A binder for this site on a bacterial DUF3841 domain-containing protein has to cover exposed aromatic rings while also satisfying the charged and polar groups among them. Burying a ring against a nonpolar side chain is generally favorable, but burying a polar group without a partner carries a cost. All structures and binding outcomes here come from computation, and none has been measured.

Target sequence: MILYHGSNTGNIKVLKPNQADHDRPYVYMTTIDVVAAFYLCNAVDRPYYWFPYGFEGGSDIPVYHELYPDALREVSDGVSGYIYEVHAEENQVIPFKNIPCARLATEPVEVTKYVRVENAYDLFMEYVKQGKMKVSHFEDKSEQQLEWWYSCLVDYLKEKHMIETPDCSYACFIKSKLPQVWERYTAE

Starting binder, a 64-residue minibinder with three helices: RHPAPDPFFDETLTFYMDDDEYDEFEELVEELKNADDEEYKEIKKKIKKLLHKAMDRTQAERGR

Here is the predicted structure of the unmutated complex.
Amino acid sequence: MILYHGSNTGNIKVLKPNQADHDRPYVYMTTIDVVAAFYLCNAVDRPYYWFPYGFEGGSDIPVYHELYPDALREVSDGVSGYIYEVHAEENQVIPFKNIPCARLATEPVEVTKYVRVENAYDLFMEYVKQGKMKVSHFEDKSEQQLEWWYSCLVDYLKEKHMIETPDCSYACFIKSKLPQVWERYTAE
Amino acid sequence: RHPAPDPFFDETLTFYMDDDEYDEFEELVEELKNADDEEYKEIKKKIKKLLHKAMDRTQAERGR
């Protein structure tokens, strides 16, 4: 099967397992090249936790969901890297039910080829033009969708007592990008 | 009937859920669609707890 891995590191010949928050090291790969490109933006000194995406109606077409105005451009413009292509056998990878396009390997996997990405935002715009990706802009979110999400974030800030650590990276992110959430949190 | 939460609600958070948590999350989101007012409040609290656990795990990752 053909799999993809996005990385800001060039000249990778062999993808090696990397410890994340799993119980063992994995090589993280995807069946969808657009999804691999999303992971290029994780190398920027920004809260990568906020690269929200899903899929249109159970299809293989990824949708990036902007949770604040112009988020896609902000997180991806000027980001460069590589999309590595790997040919793997079914017995070399483990599917991940939580993310159906994800494939994990416990052993190193050889790279067959790569594509250099000069600017991830430009690549995403090309994917949208080709119909391989969609963007749900911030302005497209309903009031109910935003209220649900904002309420969840306010409750998280309360649970973590972030008024006591207002300079931590997470609190700084919320103050910068979702000031209405921080304002609501502190007003209560 | 309350509107369901946005199903795009950062699907990447489910990457930080174990199998039991993921199964519970999926069931709760489905139940939310037809919940009455009292069920909605309780289901929403359960979903938030699962999402908060996932958020904690993303913060632990960044703390390296």

Each step changes the baseline, the best design so far, and is judged against it.

Step 1 makes the changes F15->Q, R62->Q and G63->R, and computed binding goes up. In helix 1, F15 lies against target H22, Y28, F96 and I99; glutamine keeps I99 and hydrogen-bonds to target Y39. In helix 3, Q62 retains only target Y49 from arginine's wider reach, and R63 finds no lasting partner. A polar group may suit position 15, but the credit cannot be divided. All three changes enter the baseline.

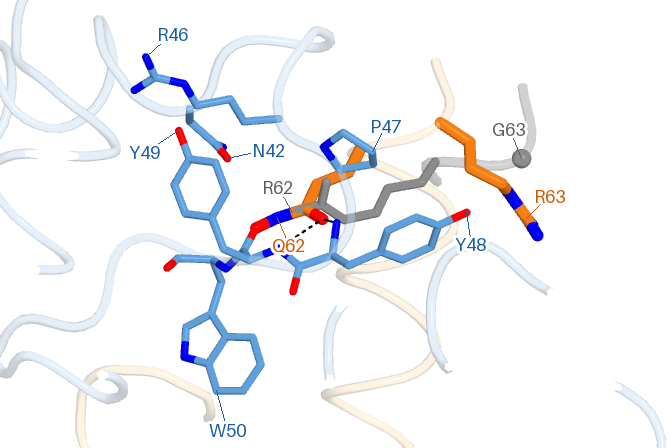
R62->Q and G63->R near target R46, Y48 and Y49, with old side chains gray, new ones orange and target residues blue. Dashes in these pictures mark polar contacts in a single prediction; the text counts only contacts that most of the models share.

Step 2 tries Q15->V and D19->S. Computed binding falls sharply, and no reliable bound arrangement emerges. Valine cannot make glutamine's hydrogen bond to target Y39, and serine shortens a helix 2 side chain that rests on target K97. Either loss could matter.

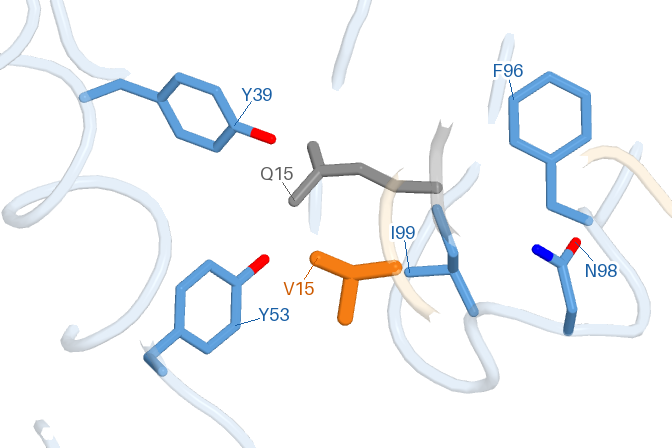
Q15->V near target Y39, N98 and I99.

With H52->V and T58->W in step 3, computed binding goes down. Valine still touches target D155 and Y156 but forfeits histidine's hydrogen bonds to target E159 and the C152 backbone. Tryptophan extends position 58 from target W50 to Y48 and Y49. The added ring contact apparently does not make up for what helix 3 loses.

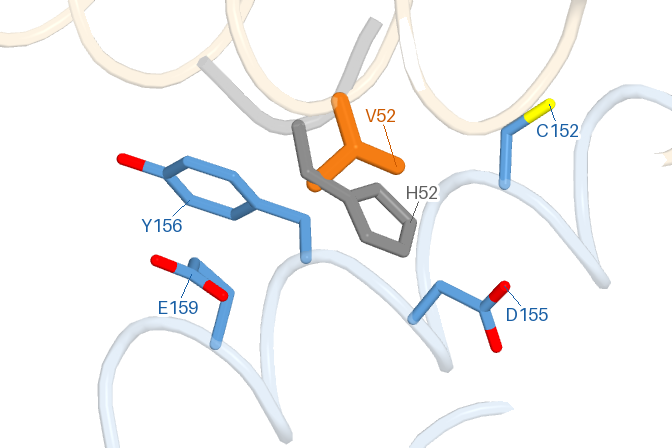
H52->V beside target C152, D155, Y156 and E159.

Step 4 combines T12->V, Q59->I and R64->Q, leaving computed binding about level. V12 adds target Y53 and H65 to threonine's contact with P52, I59 settles against target Y170, and Q64 reaches target Y39. Binder Q62 meanwhile loses target Y49. Gains and losses may cancel, and the baseline stands.

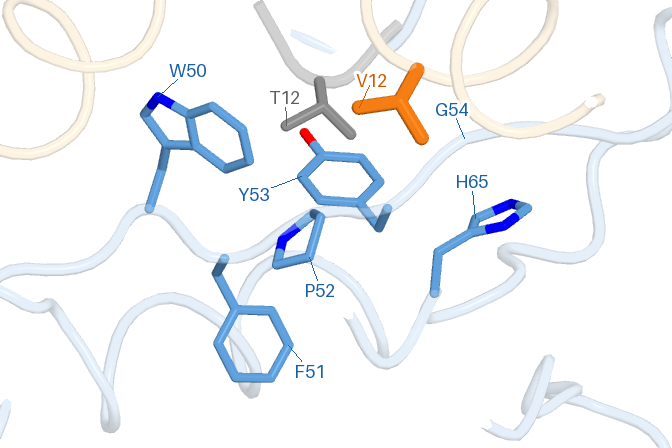
T12->V near target P52, Y53 and H65.

Step 5 changes only Y16->P, and computed binding drops steeply, with no dependable placement for the binder. The tyrosine has no lasting target contact here, so the likely cause is the backbone. Proline lacks an amide hydrogen and may distort the end of helix 1, which runs past target N98.

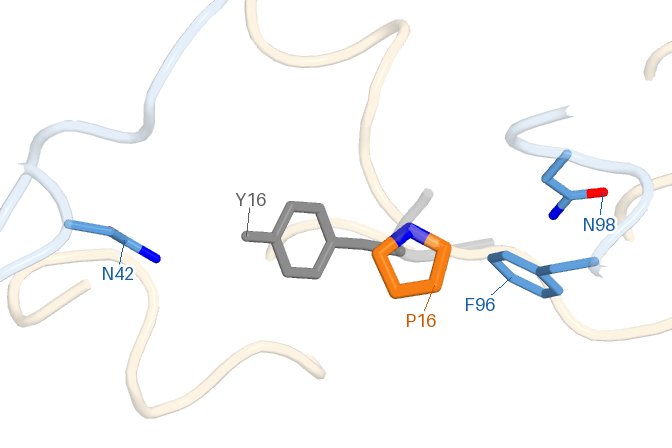
Y16->P laid onto the earlier design's pose, near target N42, F96 and N98.

In step 6, F9->V, E11->Q and L13->R send computed binding far down. F9 lies against target W148 and W149, whereas the smaller valine holds no contact. Q11 stays beside target G54 but loses glutamate's hydrogen bond to the F55 backbone. R13 keeps leucine's contact with target W50 and adds W149, placing a charge among rings. Each could weaken the seating of helix 1.

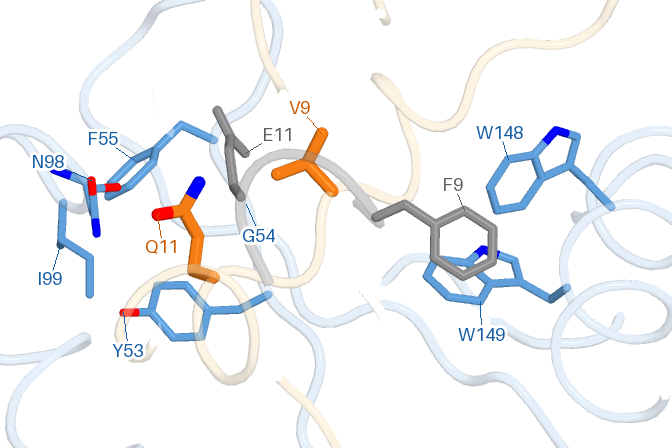
E11->Q and F9->V with target G54, F55, W148 and W149.

Step 7 brings P3->K, D6->H and L32->N, and computed binding declines. In the opening loop, P3 touches target Q144 and makes a backbone hydrogen bond to W148; K3 does neither. H6 only grazes target Q145, to which aspartate hydrogen-bonds. In helix 2, N32 gives up leucine's contact with target W148. Less cover around that tryptophan is a plausible cause.

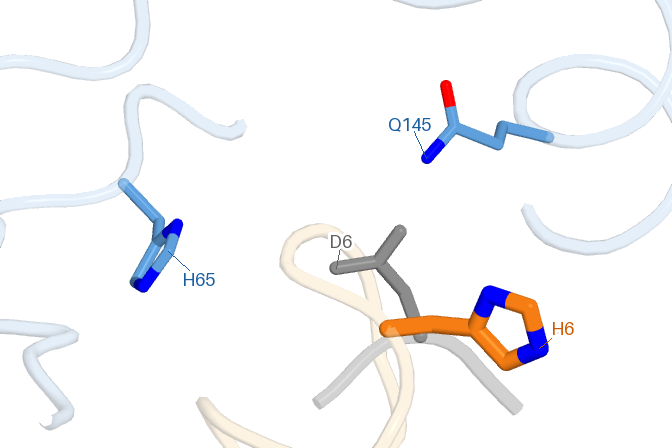
D6->H near target H65 and Q145.

Step 8 tests P3->K, A4->F and M55->K. Computed binding goes down heavily, and the binder has no credible position. A4 only brushes the target, while M55 in helix 3 rests on target Y156, where a charged lysine may be hard to bury. P3->K also appears in the milder decline of step 7, which casts suspicion on the other two changes without separating them.

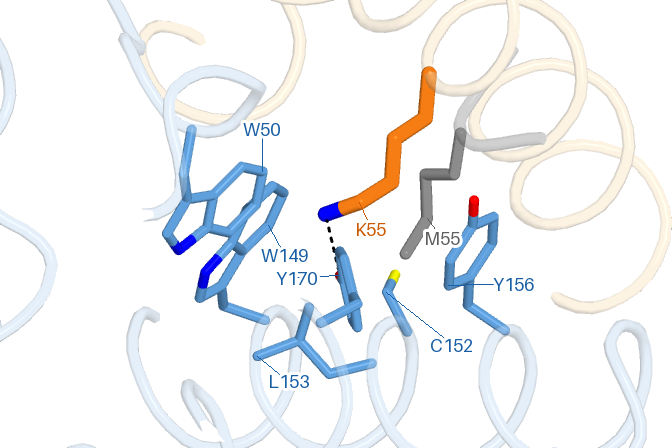
M55->K among target W149, L153 and Y156.

For P3->W, L13->V and L51->E in step 9, computed binding plunges, and no convincing complex forms. Tryptophan adds bulk where proline meets target Q144 and W148, valine shortens the side chain on target W50, and glutamate puts a charge where leucine touches target C152. No single change can be blamed.

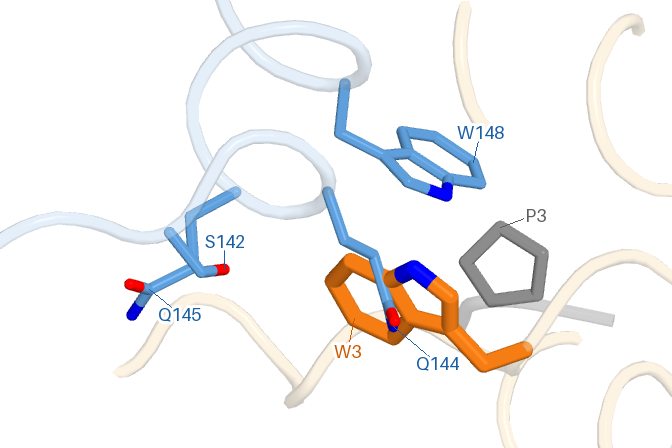
P3->W laid onto the earlier design's pose, near target Q144, Q145 and W148.

Step 10 introduces F9->H, E11->D and D56->H. Computed binding goes far down, and the binder's placement is uncertain. Histidine offers target W148 and W149 a more polar ring, and aspartate may be too short to reach the target F55 backbone. H56 removes the carboxylate that pairs with target K160 and hydrogen-bonds to Y156.

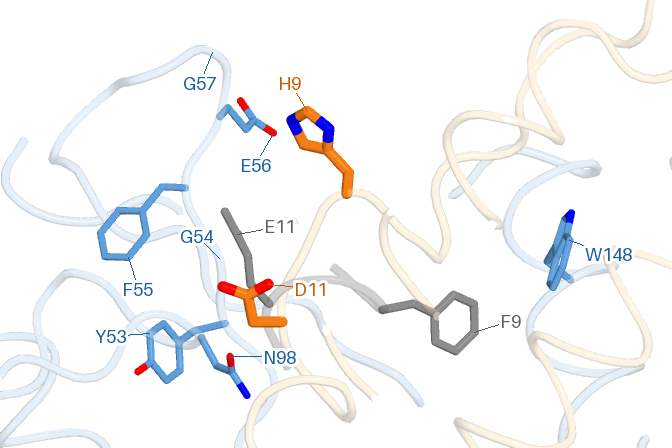
F9->H and E11->D laid onto the earlier design's pose, near target G54, F55 and W148.

Step 11 makes P7->S and F8->P, and computed binding rises. F8 touches target H65 and L67; proline keeps H65 and meets K141 and Q145 instead of L67. S7 only skims target W148 and W149, but binder D10 gains a hydrogen bond to W148 and binder K48 now leans on that ring. Proline is well suited to the start of a helix, so moving it may reseat helix 1. Both changes are kept.

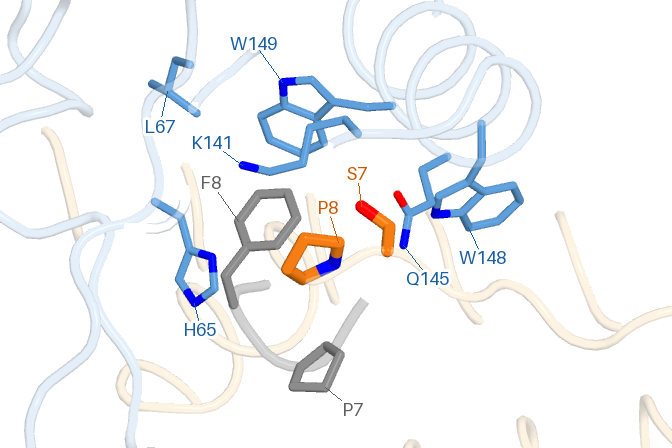
F8->P and P7->S near target H65, K141, Q145 and W148.

In step 12, L51->E and R64->W lower computed binding greatly. E51 stays against target C152 and hydrogen-bonds to W148, while binder D10 loses its own bond to that ring. At the binder's tail, W64 reaches target H5 and Y28, but binder D19 and D23 lose hold of target K97. As in step 9, a partly buried charge at position 51 is a suspect, though it is not tested alone.

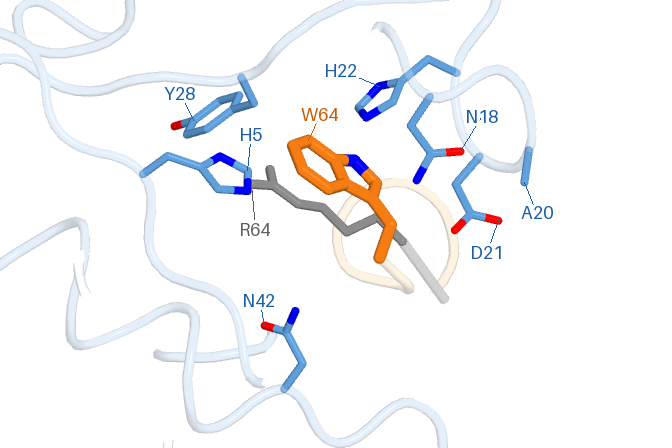
R64->W near target H5, N18 and Y28.

Step 13 pairs D18->E with D23->Y, and computed binding goes down. The longer E18, in the loop after helix 1, forms a salt bridge with target K97. Y23 loses aspartate's bridge to the same lysine and touches nothing consistently. The bridge has simply moved, and the contacts do not clearly explain the decline.

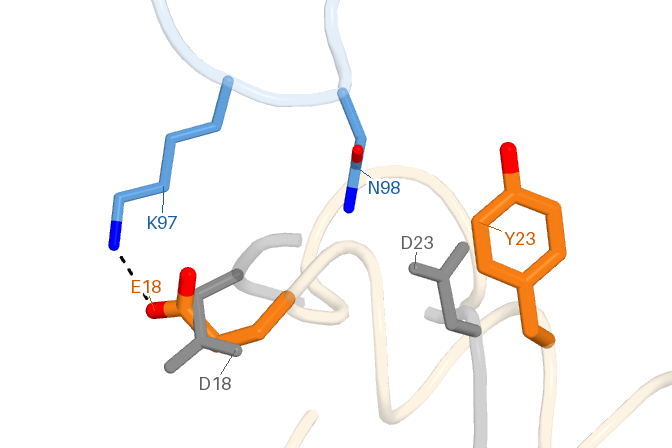
D18->E and D23->Y beside target K97 and N98.

Step 14 applies T12->V alone, and computed binding goes up. Threonine touches target P52, Y53 and H65; valine touches W50, P52 and Y53, and binder F9 also gains P52. Replacing a hydroxyl with a methyl group probably suits this ring-lined patch, even though helix 2 loses contacts with target K97 and N98. In step 4, the accompanying changes or the older baseline may have masked the benefit. V12 joins the baseline.

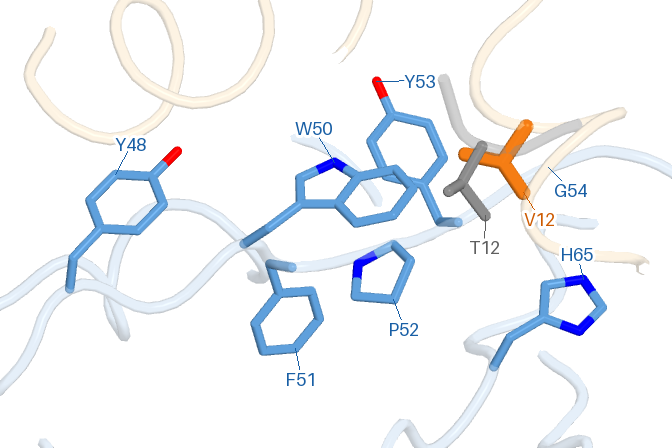
T12->V among target W50, P52, Y53 and H65.

With D6->E and F9->L in step 15, computed binding falls a long way. F9 now sits among target W50, P52, H65, E66, L67, K141 and W149, of which leucine reaches only the tryptophans. E6 loses the backbone hydrogen bond to target Q145. An underfilled pocket at position 9 is the likelier explanation, though both changes may contribute.

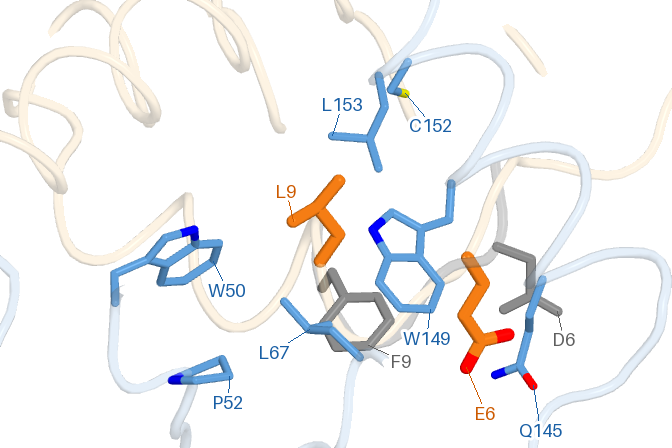
F9->L and D6->E near target W50, P52, Q145 and W149.

Step 16 makes D6->S, Y22->L and R64->Q, and computed binding climbs. R64 rests on target Y28 and Y39; glutamine keeps Y28, adds A20 and hydrogen-bonds to H22. S6 loses the backbone bond to target Q145, but binder S7 moves against that residue. L22, like the tyrosine, hardly reaches target N98. The tail's new hydrogen bond may help, although R64->Q is also part of the neutral step 4. All three changes carry forward.

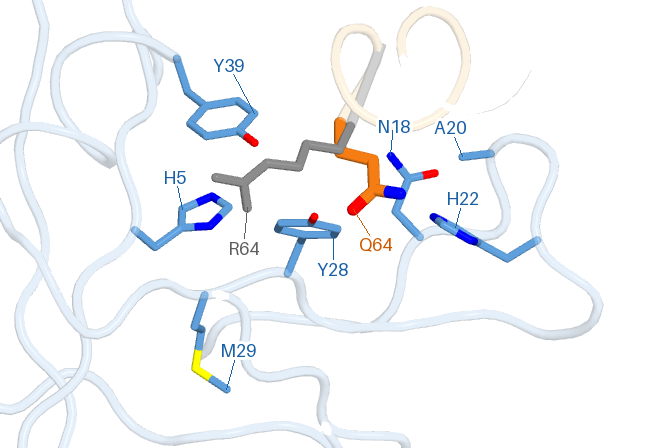
R64->Q near target A20, H22, Y28 and Y39.

Step 17 tries F9->M, V29->K and Q59->I, and computed binding drops. Methionine keeps target P52, L67 and W149 but loses W50, H65 and K141. I59 still touches target Y170 but cannot make glutamine's hydrogen bond to Y156. Position 29 has no lasting target contact in either form.

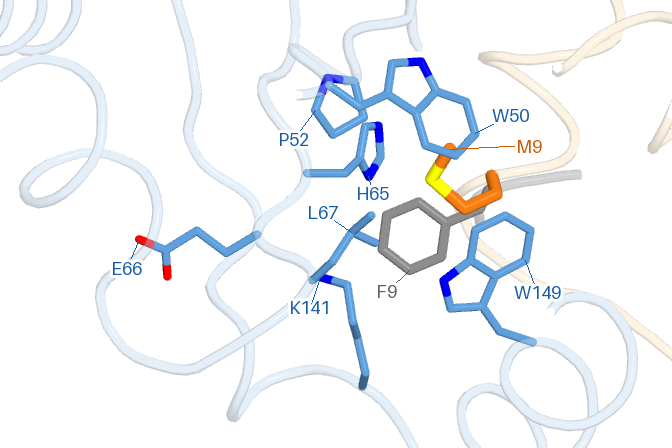
F9->M among target W50, P52, H65, L67 and W149.

In step 18, F9->M, T58->M and Q59->I take computed binding down. M9 makes the same reduced contacts, M58 touches target W50 as threonine does, and I59 adds target Y49 but lacks the bond to Y156. Binder V12 and L13 both slip off target W50. The changes shared with step 17 are the probable cause, but their effects cannot be separated.

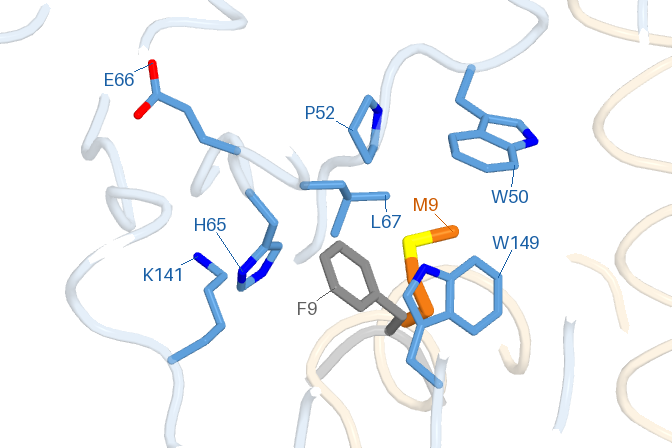
F9->M with target W50, P52, K141 and W149.

The best design is the baseline from step 16. Its computed binding is far above that of the starting binder, and its interface is predicted with confidence.

Final binder: RHPAPSSPFDEVLTQYMDDDELDEFEELVEELKNADDEEYKEIKKKIKKLLHKAMDRTQAEQRQ

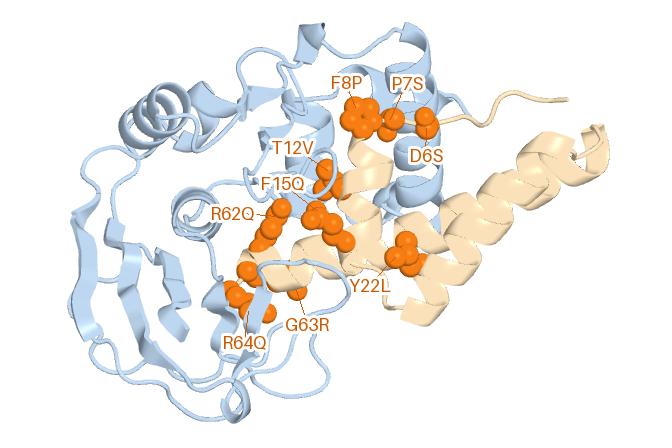
The whole final complex, with the target pale blue, the binder pale orange and side chains that differ from the start as orange spheres.

Against this target, the predictions favor a nonpolar face on helix 1: a full phenylalanine ring at position 9 between target W50, H65 and W149, valine at 12 against target P52 and Y53, and leucine at 13 beside the same tryptophans. Valine at 12 is the only gain shown in isolation. The favored design also has proline at 8, D10 bonding to target W148, and Q15 and M17 making backbone hydrogen bonds with target N98.

Along helix 3, the predictions favor nonpolar L51 and M55, flanked by polar residues with matching partners: K48 with target D155, H52 with E159, D56 with K160, and Q59 with Y156. At the tail, E61 bonds to target Y28 and Y39, R63 pairs with D21, and Q64 bonds to H22. The predictions argue against proline at 16 and, on evidence from combined changes, against smaller or more flexible residues at 9, charges at 51 or 55, and trading hydrogen-bonding side chains at 15, 52 or 59 for nonpolar ones.